Researcher: The target is a tail assembly chaperone: MSDNNAQNQNDALITDFKARLAERAKSRYPTGTLIRFNRKDDKGVKRKYAALFAAKRWWTTSVVRGIALMSDQQFFDMLASDEVTKVEVATDFQRIK

The starting nanobody, numbered sequentially along its chain, is: QVKLEESGGGLVQAGGSLRLSCAASGRMISIYDMPWFRQTPGKERELVAAILALLGSTHYADSVKGRFTISRDNAKSTVYLQMNSLKPEDTAVYYCAAMYRYSSTVYWGPGTQVTVSS

Predicted complex (target, then binder):
């Protein structure tokens, strides 16, 4: 009983913490943040995808699919799924022009 | 579903160091915001440090800034809290948590005791 009440107070503290981070999230992704990943379709076929963050959306595409605009929540929900693997963020570009 | 388990706590002399680990059983931890909190008896839990989902930006309480470092090893599904220059006032039970940004669900570890003697 008391452990459940302490858990609820901790949950409220965490919720307030999350809200404050979101409010102060100047650490939102820079425009141009680029993430690649593998995703299996409903037939088990793995495809390589890339997603670019711009205009507050993830612009997600692959070789055989058109562009899907995803909210940040939709993108996170997709990344959390079992069909997505090998999620990588681009940290390095070499200039060639 | 994420299950968290802290380790690395113990008794240490002032000025010493400890490294806490928060091992997650489950999927990719990089989709979670992962704070460390601490609590002394009779007081509310307070934030110590956090590592944010995806890009891994970090945040620290003023009382530990410069002394504590949070990091994440995605391959081991583990978050670390390196605690240097420990002071008696750092004595507390340390809890890690994992929070999916778009859910109200919070996963808590059971906590690990850190005791800093003078």

Modeller: All structures here are computed rather than measured, and every verdict on binding is a prediction drawn from the modelled interface.

Researcher: What happens with Ala53Val in the nanobody's CDR2 and Met99Glu in its CDR3? Ala53 touches target Phe76, while Met99 rests on target Ile14, Phe17 and Lys18.

Modeller: The candidate ranks far worse than the start. Val53 keeps Phe76 and adds target Arg28. Glu99 forms a salt bridge with Lys18 but leaves Ile14 and Phe17. An ion pair may be poor compensation for that hydrophobic cover, though the valine could share the blame.

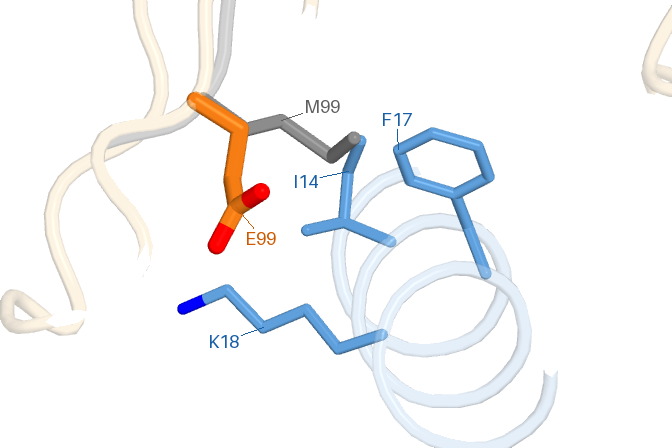
Met99Glu beside target Ile14, Phe17 and Lys18, with the old side chain gray, the new one orange and target residues blue. These views use one predicted model apiece and draw its polar contacts as dashes; some don't hold up in repeat predictions, and the text doesn't count them.

Researcher: How about Ile31Leu in CDR1 with Leu55Gly in CDR2? Ile31 meets target Ala80, and Leu55 meets target Tyr29.

Modeller: The pair is predicted to be strongly deleterious. Leu31 reaches target Phe76 and Leu79 as well as Ala80, but Gly55 holds nothing steadily, and the neighbouring binder Leu54 loses target Ile35 and Trp58. Removing a side chain may loosen CDR2.

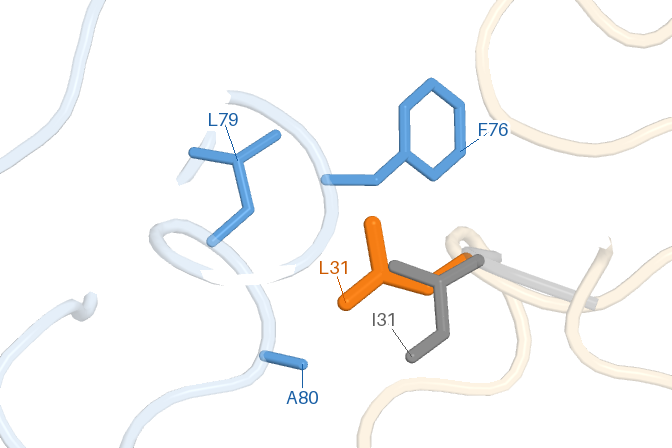
Ile31Leu with target Phe76, Leu79 and Ala80.

Researcher: And Pro35Gly with Met99Leu? Pro35, in CDR1, shares target Phe17 with Met99.

Modeller: This one scores below the start. The pose shifts, Gly35 only grazes Phe17, and Leu99 keeps target Phe17 and Lys18 but loses Ile14. Both replacements plausibly thin the packing against that helix.

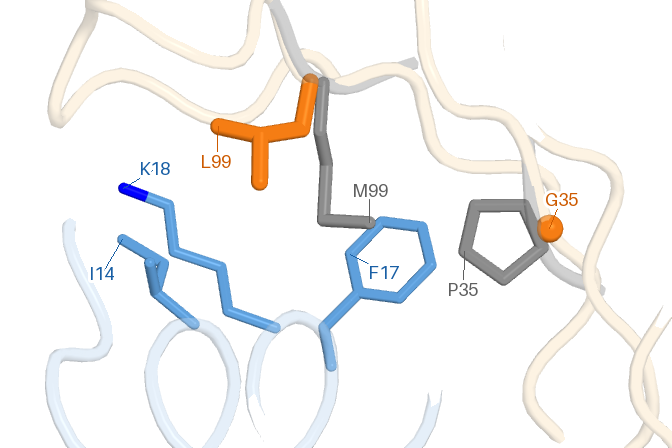
Met99Leu and Pro35Gly with target Ile14, Phe17 and Lys18.

Researcher: What of Leu54Phe with Met99Asp? Leu54, in CDR2, nestles among target Tyr29, Ile35, Trp58 and Phe76.

Modeller: The candidate is much less likely to bind, by the model. No reliable pose emerges, so its contacts can't be read. The ring may crowd the space leucine fills, or aspartate may suit methionine's largely hydrophobic surroundings poorly.

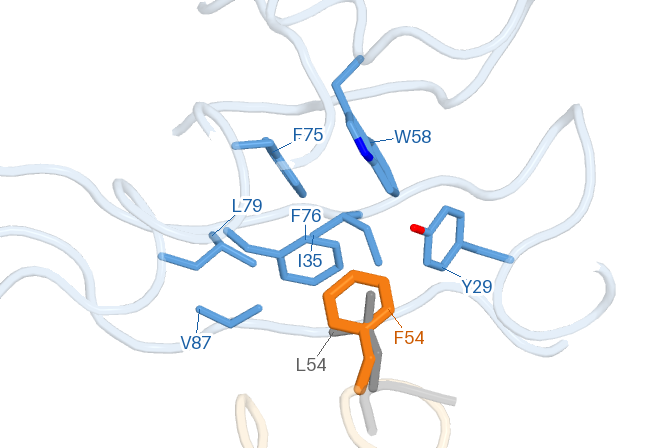
Leu54Phe with target residues including Tyr29, Ile35, Trp58 and Phe76.

Researcher: Suppose Leu55Ile accompanies Tyr102Ile. Leu55 touches target Tyr29, while Tyr102, in CDR3, hydrogen-bonds to target Asp72 and lies against Asp72, Gln73 and Phe76.

Modeller: That ranks far below the start, and the binder's placement is uncertain. Isoleucine can't make the tyrosine's side-chain hydrogen bond, which is one possible cause, but the replacement at 55 may also matter.

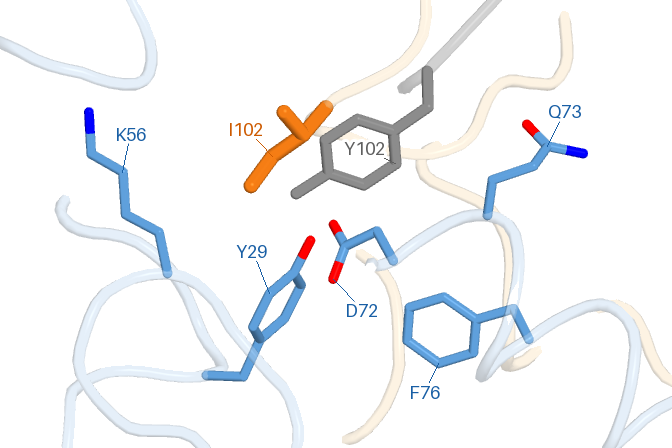
Tyr102Ile with target residues including Asp72, Gln73 and Phe76.

Researcher: What about Tyr100His and Arg101Lys in CDR3? Tyr100 rests on target Phe76 and hydrogen-bonds to target Asp77 and the backbones of both, while its own backbone bonds to target Lys18. Arg101 hydrogen-bonds to target Tyr29.

Modeller: The prediction is strongly deleterious. His100 retains only the Phe76 packing. Lys101 gains a salt bridge with target Asp72, but gives up Tyr29 and sits against the like-charged target Arg28. Lost hydrogen bonds and repulsion could both contribute.

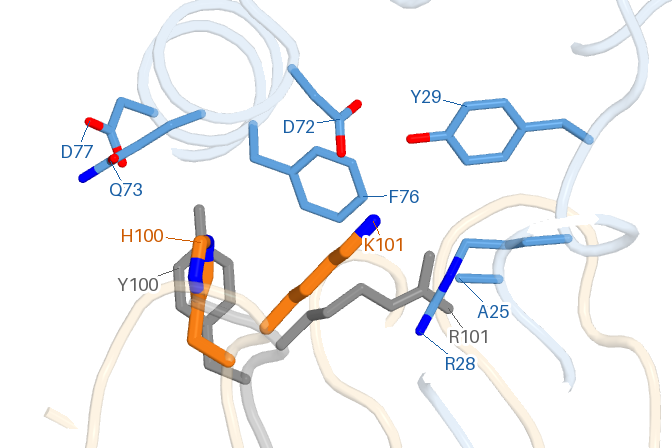
Arg101Lys and Tyr100His with target residues including Arg28, Tyr29, Asp72, Phe76 and Asp77.

Researcher: How do Arg27Ile in CDR1 and Ser57Phe in CDR2 fare? Arg27 has a salt bridge with target Asp82, and Ser57 has no lasting partner.

Modeller: They are predicted to be about neutral and aren't carried forward. Ile27 makes no stable contact, while Phe57 leans on target Arg28. Either the salt bridge matters little or the new packing offsets its loss.

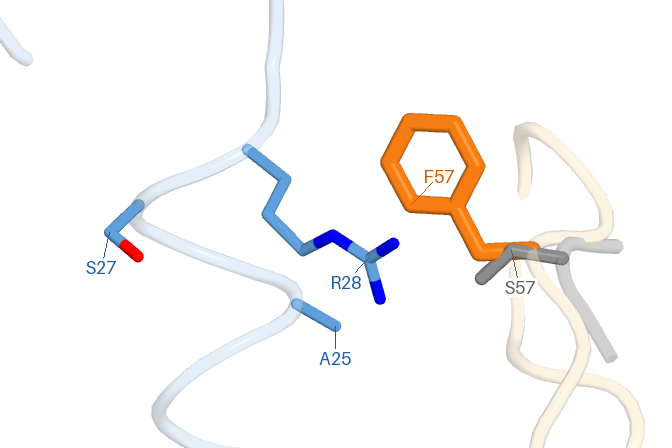
Ser57Phe with target Ala25, Ser27 and Arg28.

Researcher: What does Leu54Trp do alone, given leucine's contacts with target Tyr29, Ile35, Trp58 and Phe76?

Modeller: It ranks worse than the start. Of those partners Trp54 keeps only Phe76, turning instead to target Leu79 and Val87, and binder Arg101 loses its bond to Tyr29. The indole seems too large to sit where leucine does.

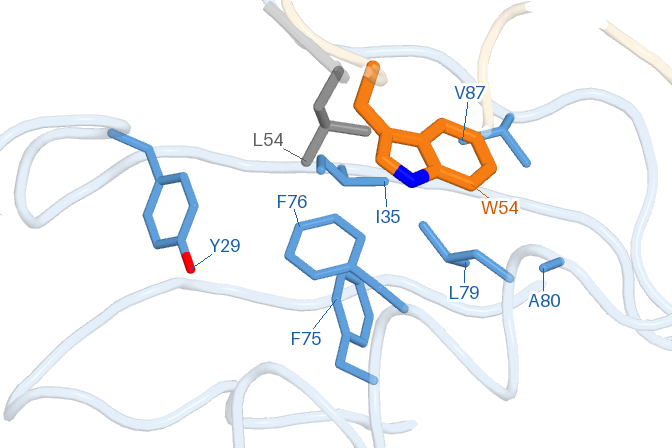
Leu54Trp with target residues including Tyr29, Ile35, Phe76, Leu79 and Val87.

Researcher: Consider Ile31Trp with Tyr102Leu, where the original residues touch target Ala80 and the target's Asp72, Gln73 and Phe76, respectively.

Modeller: By the model, binding becomes far less likely, and no trustworthy pose is found. Leucine lacks the hydroxyl that could bond to Asp72, and tryptophan may be too bulky near Ala80, but neither idea can be checked against contacts.

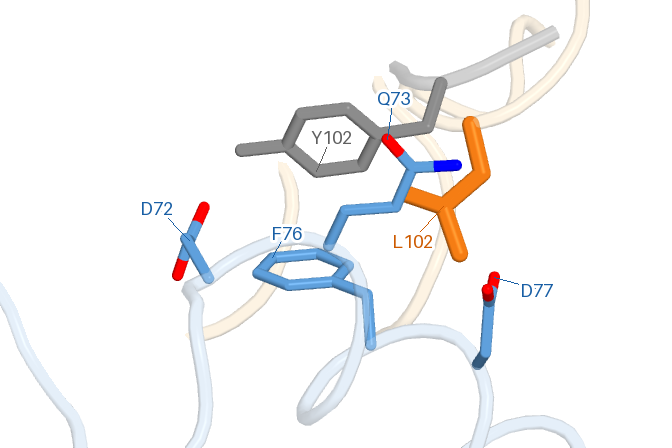
Tyr102Leu, laid onto the earlier design's pose, with target Asp72, Gln73, Phe76 and Asp77.

Researcher: And Ile31Tyr with Tyr102Arg, at those same two sites?

Modeller: The candidate scores far below the start, again without a dependable pose. Arginine could in principle pair with target Asp72, yet this combination shows no benefit. Loss of the ring at 102 or extra bulk at 31 could be responsible.

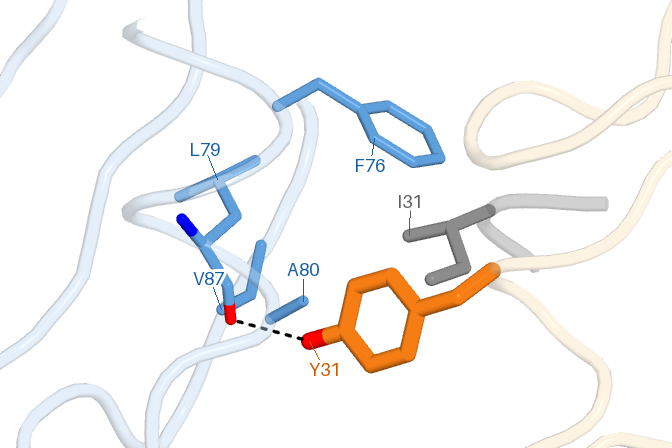
Ile31Tyr with target Phe76, Leu79, Ala80 and Val87.

Researcher: How does Leu54Arg alone affect the cluster of target Tyr29, Ile35, Trp58 and Phe76 around that leucine?

Modeller: It is predicted to be deleterious. Arg54 keeps Tyr29 and Phe76 and forms a salt bridge with target Asp72, but leaves Ile35 and Trp58. Binder Ala53 also loses Phe76, as does one hydrogen bond from binder Tyr100. The ion pair apparently doesn't repay the disturbed fit.

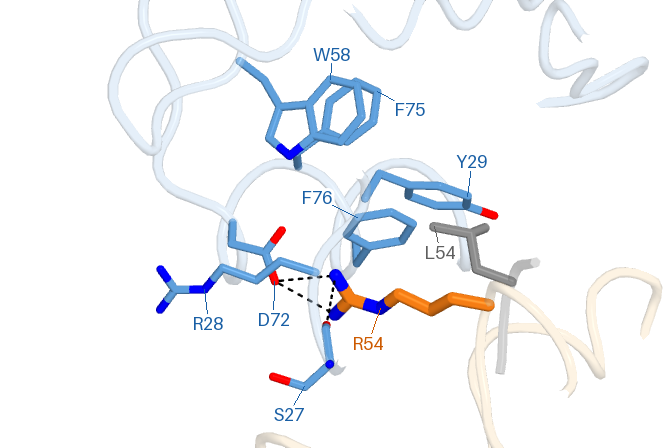
Leu54Arg with target residues including Tyr29, Trp58, Asp72 and Phe76.

Researcher: What about Ile31Val with Tyr100Phe? Ile31 touches target Ala80, and Tyr100 has its hydrogen bonds to target Lys18, Phe76 and Asp77.

Modeller: The pair ranks below the start. Val31 moves to target Leu79 and Val87, and Phe100 rests on Ala80 with none of the hydrogen bonds left. This suggests the hydroxyl helps position the ring, although the valine's effect isn't separated out.

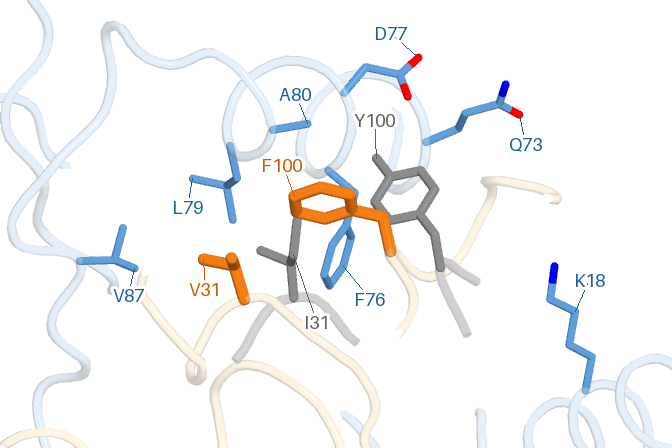
Tyr100Phe and Ile31Val with target residues including Phe76, Asp77, Leu79, Ala80 and Val87.

Researcher: Take Leu55Arg with Tyr100Val, replacing the residue on target Tyr29 and the one bonded to target Lys18, Phe76 and Asp77.

Modeller: They are predicted to be highly deleterious, and the model can't place the binder with confidence. Valine has neither ring nor hydroxyl, and arginine brings charge to a packing position, so either could be at fault.

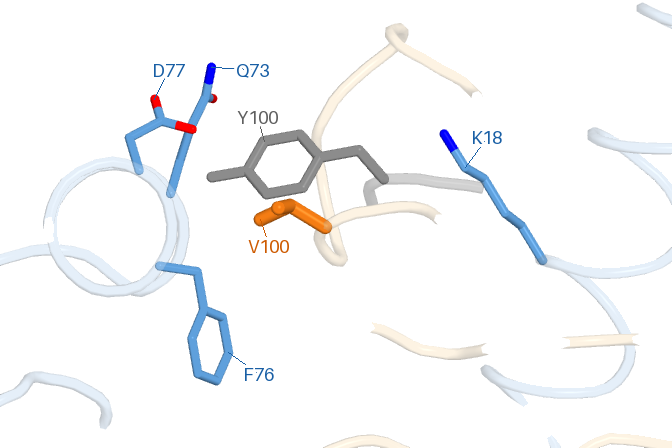
Tyr100Val with target Lys18, Gln73, Phe76 and Asp77.

Researcher: What happens with Ala97Tyr at the base of CDR3, where alanine makes no steady contact with the target?

Modeller: It ranks better than the start and becomes the best design so far. Tyr97 lies against target Asn10 and hydrogen-bonds to it. Binder Arg45 shifts its packing from Asn10 to target Leu13, and binder Arg27 loses its salt bridge with target Asp82. The tyrosine probably helps by bridging a gap that alanine is too short to span.

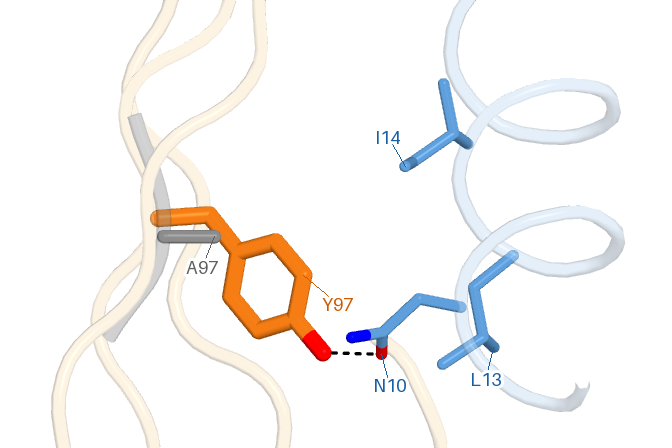
Ala97Tyr with target Asn10, Leu13 and Ile14.

Researcher: With Tyr97 kept, what do Met28Trp in CDR1 and Ala50Tyr in CDR2 do? Met28 now touches target Leu79 and Val87, and Ala50 touches target Phe17.

Modeller: This candidate is more likely to bind, by the model, and takes over as the best design so far. Trp28 keeps methionine's partners, and Tyr50 covers target Leu21 as well as Phe17, although binder Tyr97 loses its hydrogen bond to target Asn10. Broader rings on hydrophobic surfaces may explain the gain, but neither replacement can be credited alone.

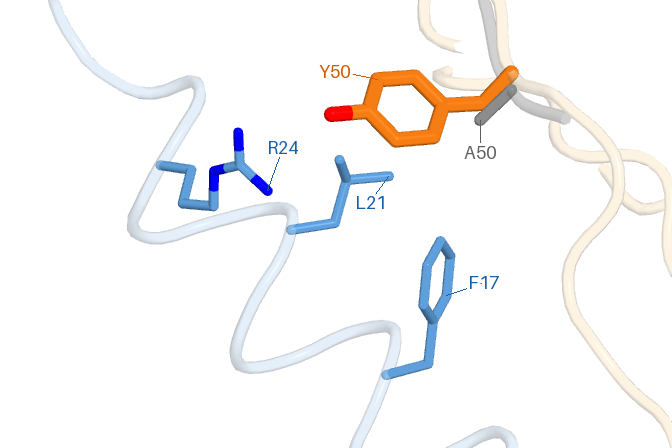
Ala50Tyr with target Phe17, Leu21 and Arg24.

Researcher: In that design, Leu54 contacts target Tyr29 and Phe76. What about Leu54Asn?

Modeller: It scores far below the best design so far. Asn54 keeps only Tyr29, and the pose shifts. Asparagine is close to leucine in size but polar, so this site seems to need hydrophobicity as well as the right shape.

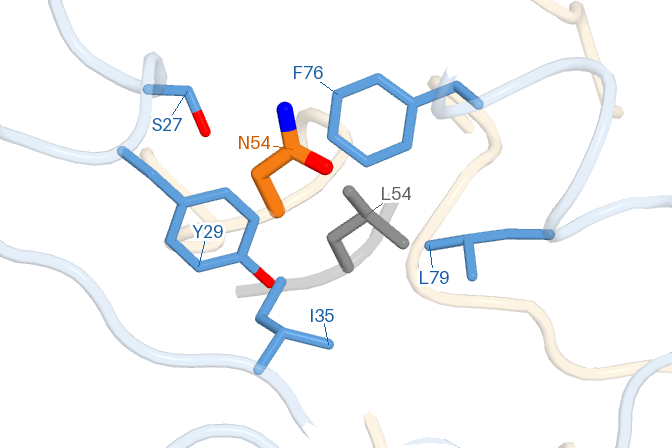
Leu54Asn with target residues including Tyr29, Ile35 and Phe76.

Researcher: And Tyr50Lys, where the tyrosine covers target Phe17 and Leu21?

Modeller: The replacement is predicted to be strongly deleterious. Lys50 still touches both, but puts its positive charge near target Arg24. Repulsion and the loss of the ring's broad face are likely reasons.

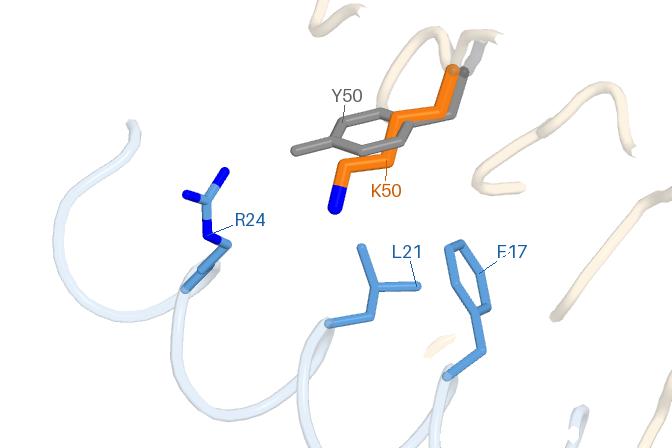
Tyr50Lys with target Phe17, Leu21 and Arg24.

Researcher: How about Val106Gln in CDR3? The valine currently rests against target Lys18.

Modeller: It ranks worse than the best design so far. Gln106 contacts target Ile14 instead, while binder Phe37 loses Ile14. Binder Tyr97 regains its hydrogen bond to target Asn10, so the contacts give no clear explanation, though a polar side chain may suit this spot less well.

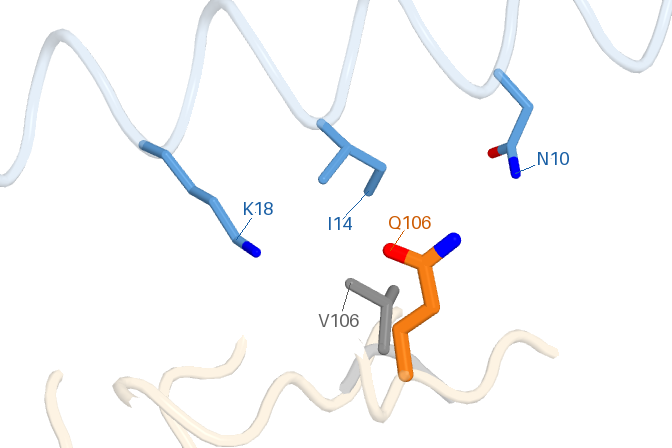
Val106Gln with target Asn10, Ile14 and Lys18.

Researcher: Which design is best overall?

Modeller: The one carrying Met28Trp, Ala50Tyr and Ala97Tyr, which ranks far better than the start and has a confidently predicted interface: QVKLEESGGGLVQAGGSLRLSCAASGRWISIYDMPWFRQTPGKERELVAYILALLGSTHYADSVKGRFTISRDNAKSTVYLQMNSLKPEDTAVYYCYAMYRYSSTVYWGPGTQVTVSS

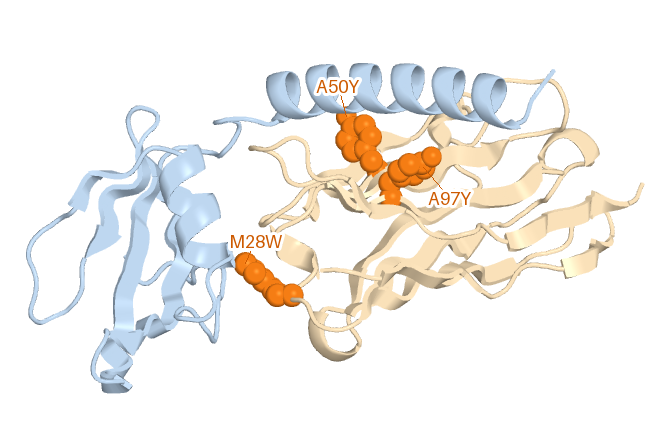
The whole final complex, with the target pale blue, the binder pale orange and the side chains that differ from the start as orange spheres.

Researcher: So what does this target want from a binder?

Modeller: The predictions favor broad hydrophobic cover of the target helix bearing Leu13, Ile14, Phe17 and Leu21. Binder Pro35, Phe37, Leu47, Tyr50, Tyr97 and Met99 supply it, with Val106 beside target Lys18. The gains come with aromatics: tyrosine at binder position 97, then tyrosine at 50 together with tryptophan at 28, which lies on target Leu79 and Val87.

Around target Tyr29 and Phe76, they favor a compact hydrophobic residue at binder position 54, where leucine outranks tryptophan, arginine and asparagine. In CDR3 they favor tyrosines at 100 and 102, which pack on target Phe76 and hydrogen-bond to target Asp77 and Asp72, respectively, with Arg101 between them bonding to target Tyr29 and Asp72. The case for keeping these three, and binder Ile31, Pro35, Leu55 and Met99, rests on paired replacements and is less certain.

The predictions argue against positive charge near target Arg24 and possibly Arg28, against extra bulk or polarity at binder position 54, and against trading hydrophobic packing for a salt bridge.